A nanobody against a Pseudomonas DUF742 domain-containing protein

The surface covered by this nanobody was a largely helical patch on a DUF742 domain-containing protein from Pseudomonas, where a cluster of threonines lay beside a glutamate and a few nonpolar side chains. All structures and outcomes described here were computed, and every judgment about binding rests on a prediction rather than a measurement.

Target sequence: MSHEHQRIDLAILRIVRRLCSSRPRKLTFGQIYIELVRACTSLPAIPVCVTTVDTMVREGLLTSAKVLEPDLSFPYTQHLISGLTEIGAASLADQRVTCSR

Starting nanobody: QVQLVESGGALVQPGGSLRLSCAASGFTFSLFNMRWYRQAPGKEREWVAGIRPILGRTSYEDSVKGRFTISRDDARNTVYLQMNSLKPEDTAVYYCAAEAPVGALVSGGNDYWGQGTQVTVSS

Predicted structure:
């Protein structure tokens, strides 16, 4: 588990595409995180994963339906993700994502 | 133990080319805005070029646009500055800088700087 630069951004794109493609949804970070754990043998700490989602929204790859403020249950600002942007979908087309052990 | 280490600075003739590298360690490189700055003797440090995370969108100071190209290799934690058509006014110490992401981590988190590499454009 030596690759801190593993492409969890591409794993997130794949997860969001899969979960949102069949019907409209608004995904919490927790819903994305569960899928990341299932897809990857090694993940960065939760704050890094949260920041990765936030960065992907700011860079125009993910669509954010709403921003939720931190609370006692989840002490991070999070996005409710409603899908991929056109740019996000295009970015996924040429990439393979591995989260190796 | 964050490190940014620039290399590639040299003496070069006007019209020449040079490629600078900046090797990064100790932080999540792929989420950071990476930037090049330069400082000529007796002048304030000025921004030269930047490259954003994820999509790698680039931006340049007007005087270098079309001559300099910034790029990044997230697999190698390295940012580059390809400098073409060099002019005497490009003479400076060039610094690599990493700007922390603003989002969910820490608003206004630490910026990191390298020690610089000297570029001299002279006949």
């Amino acid at each position: 588990m030596s690759h801190e630069h593993q492409r969890i951004d591409l794993a997130i794109l794949r997860i969001v595409r899969r979960l949102c493609s069949s019907r409209p949804r608004k995904l919490t970070f927790g819903q994305i995180y569960i899928e990341l754990v299932r897809a990857c043998t090694s993940l960065p700490a939760i704050p890094v994963c949260v920041t990765t989602v936030d960065t992907m929204v700011r860079e125009g790859l993910l669509t954010s339906a709403k921003v939720l403020e931190p609370d006692l249950s989840f002490p991070y600002t999070q996005h409710l993700i409603s899908g991929l942007t056109e740019i996000g979908a295009a970015s996924l087309a040429d990439q393979r994502v591995t989260c190796s052990r | 133990q964050v490190q940014l280490v620039e290399s590639g600075g040299a003496l070069v003739q006007p019209g020449g080319s040079l490629r600078l590298s900046c090797a990064a360690s100790g932080f999540t490189f792929s989420l950071f805005n990476m930037r090049w700055y330069r400082q000529a003797p007796g002048k304030e440090r000025e921004w030269v070029a930047g490259i954003r995370p994820i999509l790698g969108r680039t931006s340049y100071e007007d005087s270098v646009k079309g001559r300099f190209t910034i790029s990044r290799d997230d697999a190698r934690n390295t940012v580059y500055l390809q400098m073409n058509s060099l002019k005497p006014e490009d003479t400076a110490v060039y610094y690599c800088a990493a700007e922390a992401p603003v989002g969910a981590l820490v608003s206004g988190g630490n910026d990191y700087w390298g020690q610089g590499t000297q570029v001299t454009v002279s006949s």

Residues are numbered sequentially along each chain, not by an antibody scheme. All three binding loops reached the target in the starting model. In CDR1, Leu31 lay against target Thr51, Thr52 and Thr55. In CDR2, Arg52 formed a salt bridge with target Glu59, while Pro53, Ile54 and Leu55 together covered target Thr55, Glu59, Leu61 and Ile87. In CDR3, Pro101 and Leu105 met target Thr51. Each mutant was made from, and compared with, the best design so far, called the baseline.

The first mutant, Ile54 to Gln in CDR2, ranked far lower than the starting design. Isoleucine had rested against target Thr55, Glu59 and Leu61, but with glutamine the nanobody could not be placed reliably. A polar amide probably made a poor partner for the leucine and the threonine methyl group.

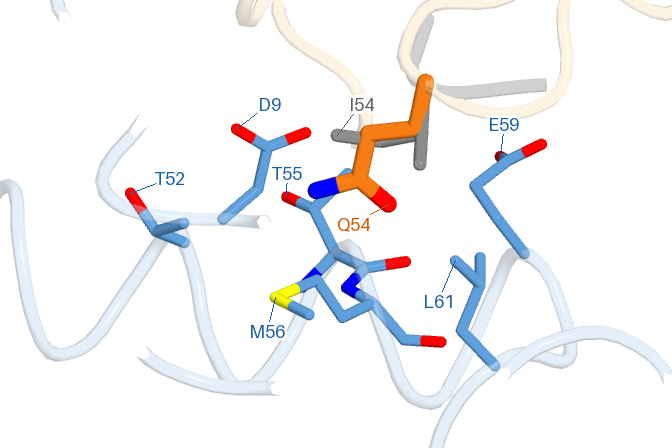
Ile54 to Gln, laid onto the earlier pose, with the old side chain gray, the new one orange and target residues, including Thr55, Glu59 and Leu61, blue. Each close-up shows one of several predicted models, with close polar atoms joined by dashes; only those that persist from model to model count as bonds in the text.

Gly103 to Tyr and Leu105 to Pro, made together in CDR3, were favored by the calculation. Glycine had only grazed target Asp54 and Arg58, whereas tyrosine lay against Asp54, Tyr76 and Thr77 and hydrogen-bonded to the Thr77 backbone. Proline exchanged the leucine's contacts with target Pro47 and Thr51 for Tyr76. Reaching this target loop plausibly helped, although neither substitution could be credited alone. Both entered the baseline.

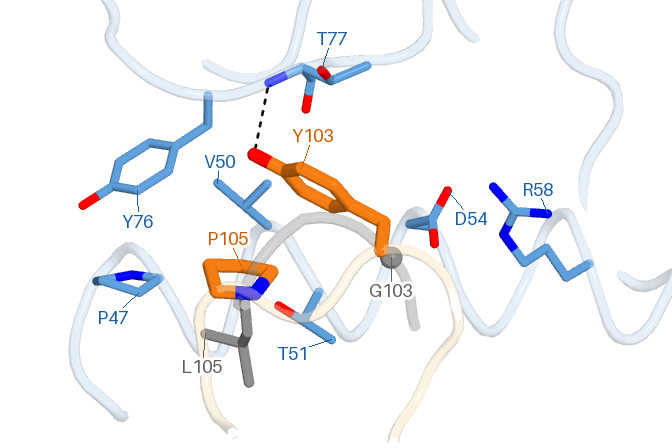
Gly103 to Tyr and Leu105 to Pro, with target Pro47, Thr51, Asp54, Tyr76 and Thr77.

A mutant combining Arg52 to Lys with Tyr103 to Thr ranked far lower. Lysine still touched target Glu59 but formed no salt bridge, despite its positive charge. Threonine hydrogen-bonded to target Asp54 and Arg58 in place of the tyrosine's broader contacts. Elsewhere, binder Leu31 lost target Thr55 and binder Pro53 lost Glu59, so the new hydrogen bonds apparently could not offset a wider loosening.

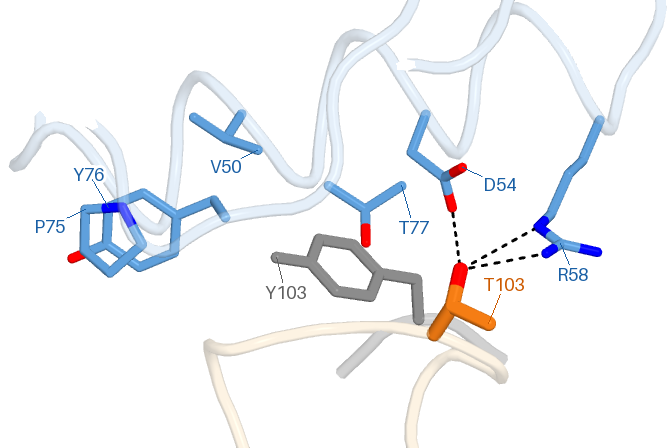
Tyr103 to Thr beside target Asp54, Arg58, Tyr76 and Thr77.

The calculation disfavored Pro105 to Gln. Proline had sat against target Tyr76, while glutamine made only glancing contact with Tyr76 and Thr77. A proline ring stacks well on aromatic side chains and restrains its own backbone, and either property may have been missed.

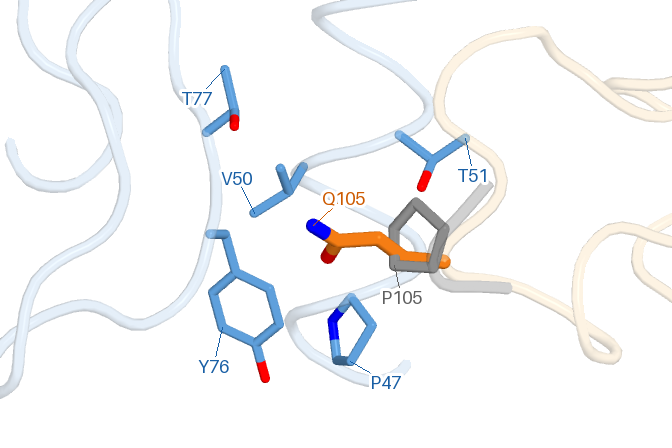
Pro105 to Gln near target Pro47, Tyr76 and Thr77.

Phe29 to Ile, in CDR1, ranked far below the baseline. The phenylalanine had no lasting contact with the target, yet the mutant had no dependable docked position. The contacts did not explain this, though the ring may have supported the fold of the loop.

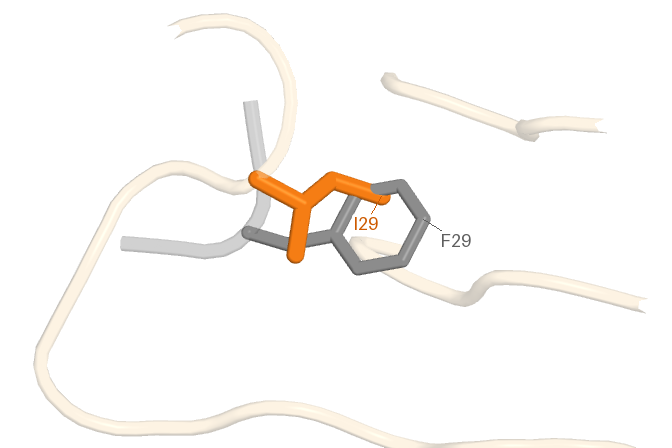
Phe29 to Ile, with no target residue close enough to be drawn.

Pro105 to Tyr was strongly disfavored. With the proline that had met target Tyr76 replaced, the model of the complex became uncertain. Two aromatic rings can pair well, but here a tyrosine may have been too bulky or allowed CDR3 to change shape.

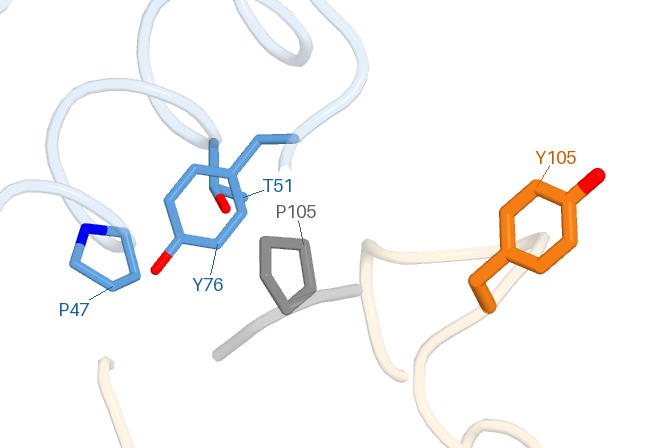
Pro105 to Tyr, laid onto the earlier pose, with target Pro47, Thr51 and Tyr76.

Changing Arg52 to Glu in CDR2 gave a mutant that ranked far lower. The arginine had been paired with target Glu59, and no convincing arrangement emerged without it. In the old position, two negative charges would have faced each other and presumably repelled.

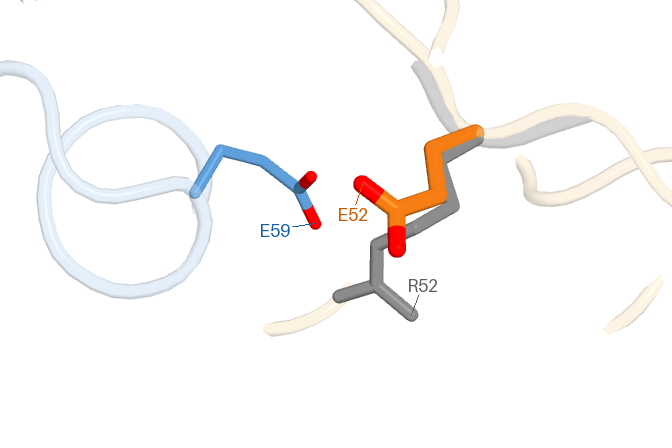
Arg52 to Glu, superimposed on the earlier pose, with target Glu59.

Arg57 to His in CDR2, together with Pro105 to Leu in CDR3, was heavily disfavored. Arginine had only brushed target Glu59 and Ile87, and proline had rested on Tyr76. The mutant could not be docked with any certainty. Although leucine was the original residue at 105, its effect in the altered loop could not be separated from that of the histidine.

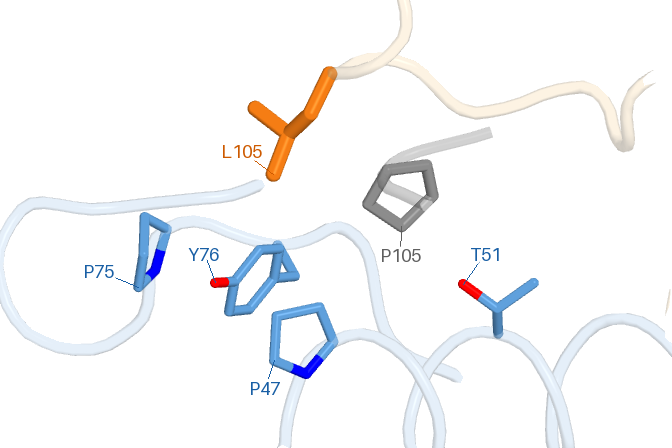
Pro105 to Leu, laid onto the earlier pose, near target Pro47, Thr51 and Tyr76.

The pairing of Ile54 to His and Tyr103 to Glu ranked far lower. It replaced both the side chain against target Thr55, Glu59 and Leu61 and the one reaching Tyr76 and Thr77, leaving the binding geometry unresolved. Histidine may have fitted the first site poorly, and glutamate may have been repelled by target Asp54 at the second.

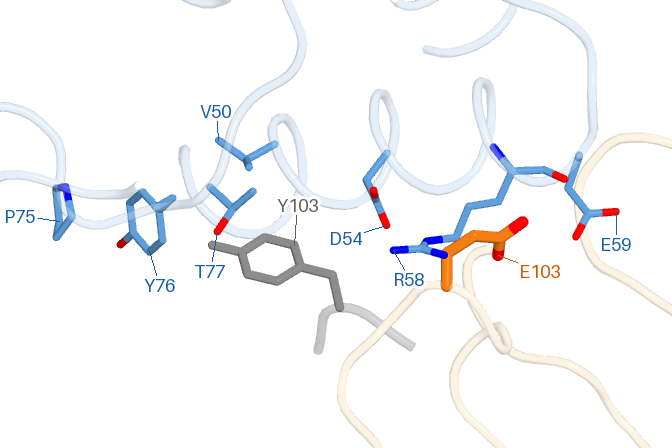
Tyr103 to Glu, overlaid on the earlier pose, with target Asp54, Arg58, Tyr76 and Thr77.

The calculation strongly disfavored Leu31 to Ile combined with Tyr103 to Gly. Isoleucine kept target Thr51 and Thr52 but lost Thr55, and glycine held none of the tyrosine's contacts with Asp54, Tyr76 and Thr77. A new contact between binder Thr28 and target Val48 evidently did not compensate. Either substitution could have contributed to the drop.

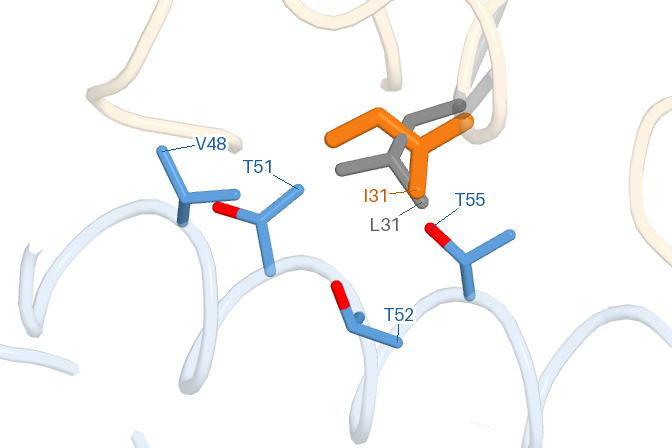
Leu31 to Ile among target Val48, Thr51, Thr52 and Thr55.

With Pro53 to Tyr, the design ranked far lower. Proline had fitted against target Thr55 and Glu59, whereas the tyrosine mutant found no well-defined placement. The larger ring probably lacked room, or CDR2 needed the proline to hold its turn.

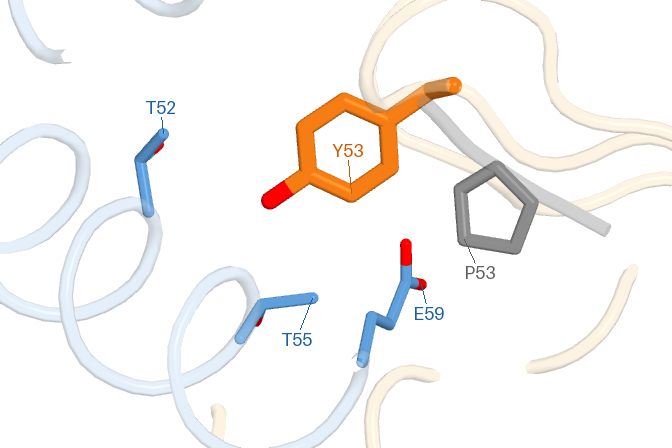
Pro53 to Tyr beside target Thr52, Thr55 and Glu59.

Ile54 to Trp was sharply disfavored. No trustworthy model showed tryptophan taking over the isoleucine's contacts with target Thr55, Glu59 and Leu61. Because tryptophan is also hydrophobic, the result suggested that this site selected for size and shape as well as nonpolar character.

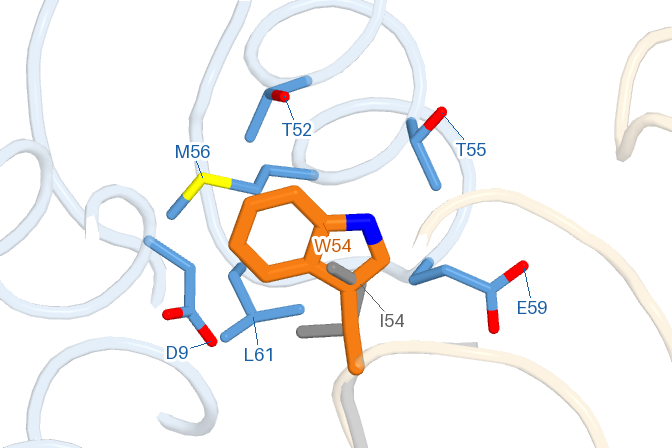
Ile54 to Trp, laid onto the earlier pose, with target Thr55, Met56, Glu59 and Leu61.

At the neighboring CDR2 position, Leu55 to Ile ranked far below the baseline. Leucine had spanned target Leu61 and Ile87, but its isomer left the nanobody's position in doubt. Isoleucine branches closer to the backbone, which may have spoiled the fit to this nonpolar patch or strained the loop.

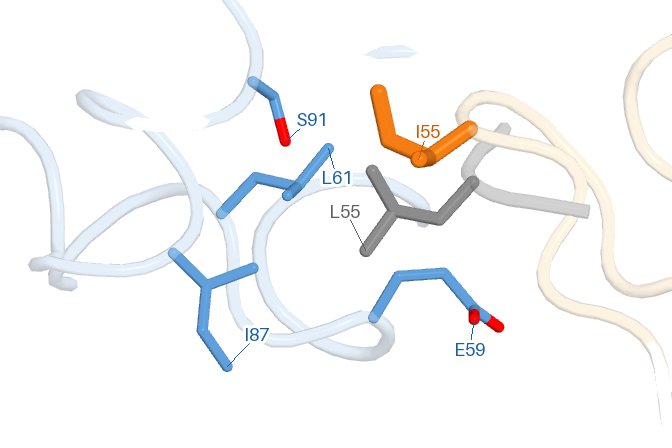
Leu55 to Ile near target Leu61, Ile87 and Ser91.

Ile54 to Val also ranked far lower. Valine retains the branching of isoleucine and is only one carbon smaller, yet the complex was no longer predicted with confidence. The full length of the isoleucine was probably needed to fill the space by target Thr55, Glu59 and Leu61.

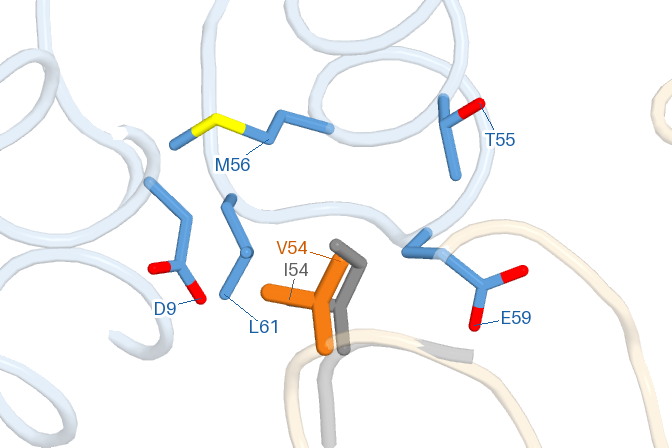
Ile54 to Val with target Thr55, Met56, Glu59 and Leu61.

Phe32 to Tyr, in CDR1, ranked higher and was carried into the baseline. Neither side chain made persistent contact with the target, so the contacts offered no explanation. The added hydroxyl might have suited a partly exposed position or steadied the nearby loops.

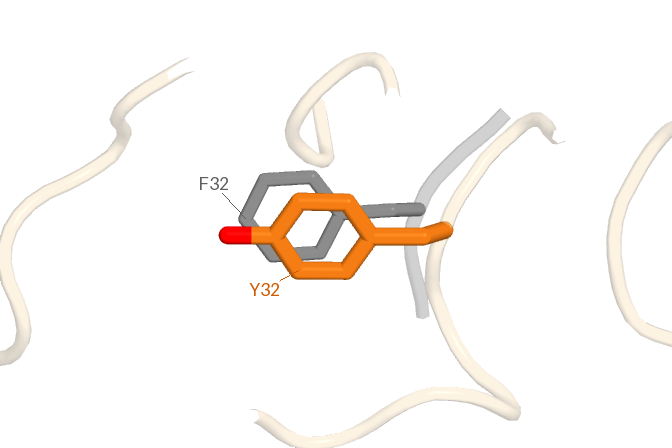
Phe32 to Tyr, with no target residue near enough to be shown.

The calculation favored Val106 to Gly in CDR3, and this substitution joined the baseline too. Valine had leaned on target Pro47, while glycine had no stable target partner. Losing a contact did not itself account for a gain, but a smaller, more flexible residue may have let the rest of the loop settle more comfortably.

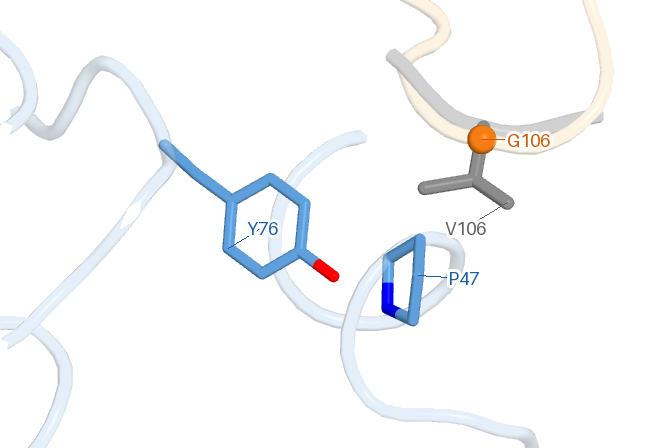
Val106 to Gly near target Pro47 and Tyr76.

Arg52 to Tyr in CDR2 with Ala104 to Thr in CDR3 ranked far lower. Arginine had supplied the salt bridge to target Glu59, alanine had scarcely reached Thr51, and the mutant could not be positioned reliably. Loss of the salt bridge would agree with the other substitutions of Arg52, although the threonine may have shared responsibility.

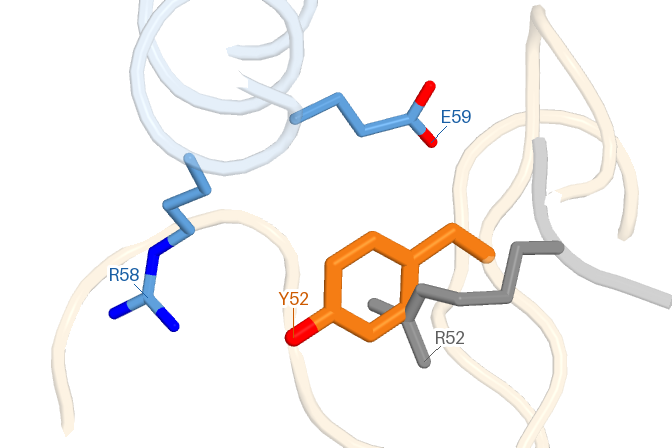
Arg52 to Tyr beside target Arg58 and Glu59.

Leu31 to Ile, made alone, ranked lower than the baseline. Isoleucine again retained target Thr51 and Thr52 while losing Thr55, and binder Ile54 also lost its hold on target Thr55 and Glu59. A change of branching in CDR1 thus seemed to disturb the seating of CDR2 on the same helix.

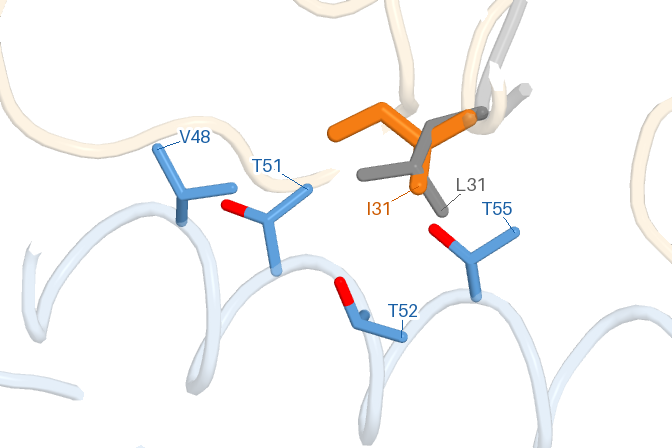
Leu31 to Ile with target Val48, Thr51, Thr52 and Thr55.

The best design overall carried Phe32 to Tyr, Gly103 to Tyr, Leu105 to Pro and Val106 to Gly. It ranked far higher than the starting nanobody, and its interface was predicted with confidence.

Final nanobody: QVQLVESGGALVQPGGSLRLSCAASGFTFSLYNMRWYRQAPGKEREWVAGIRPILGRTSYEDSVKGRFTISRDDARNTVYLQMNSLKPEDTAVYYCAAEAPVYAPGSGGNDYWGQGTQVTVSS

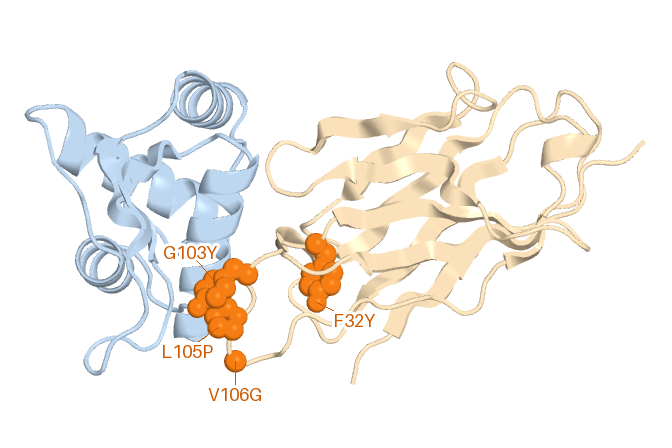
The whole final complex, with the target pale blue, the binder pale orange and the side chains that differ from the start as orange spheres.

Against this target, the predictions favored a closely fitted, mostly nonpolar surface with a positive charge opposite target Glu59. Binder Leu31 covered target Thr51, Thr52 and Thr55. In CDR2, the preferred residues were arginine at 52 for the salt bridge, compact proline at 53, isoleucine at 54 by target Thr55 and Leu61, and leucine at 55 over target Leu61 and Ile87.

In CDR3, the predictions favored tyrosine at 103 together with proline at 105. In the final model, Tyr103 lay against target Val50, Asp54 and Thr77, with a backbone hydrogen bond to Thr51 and a hydrogen bond to the Thr77 backbone. Binder Pro105 met target Pro47 and Tyr76, while binder Pro101 and Val102 touched target Thr51 and Arg58, respectively. Tyrosine at binder position 32 and glycine at 106 were preferred without lasting target contacts.

The changes to avoid, by the same predictions, were those that broke the salt bridge, replaced either Pro53 or Pro105, removed the ring of Phe29 or Tyr103, or reshaped the aliphatic side chains at binder positions 31, 54 and 55, where even conservative substitutions were disfavored.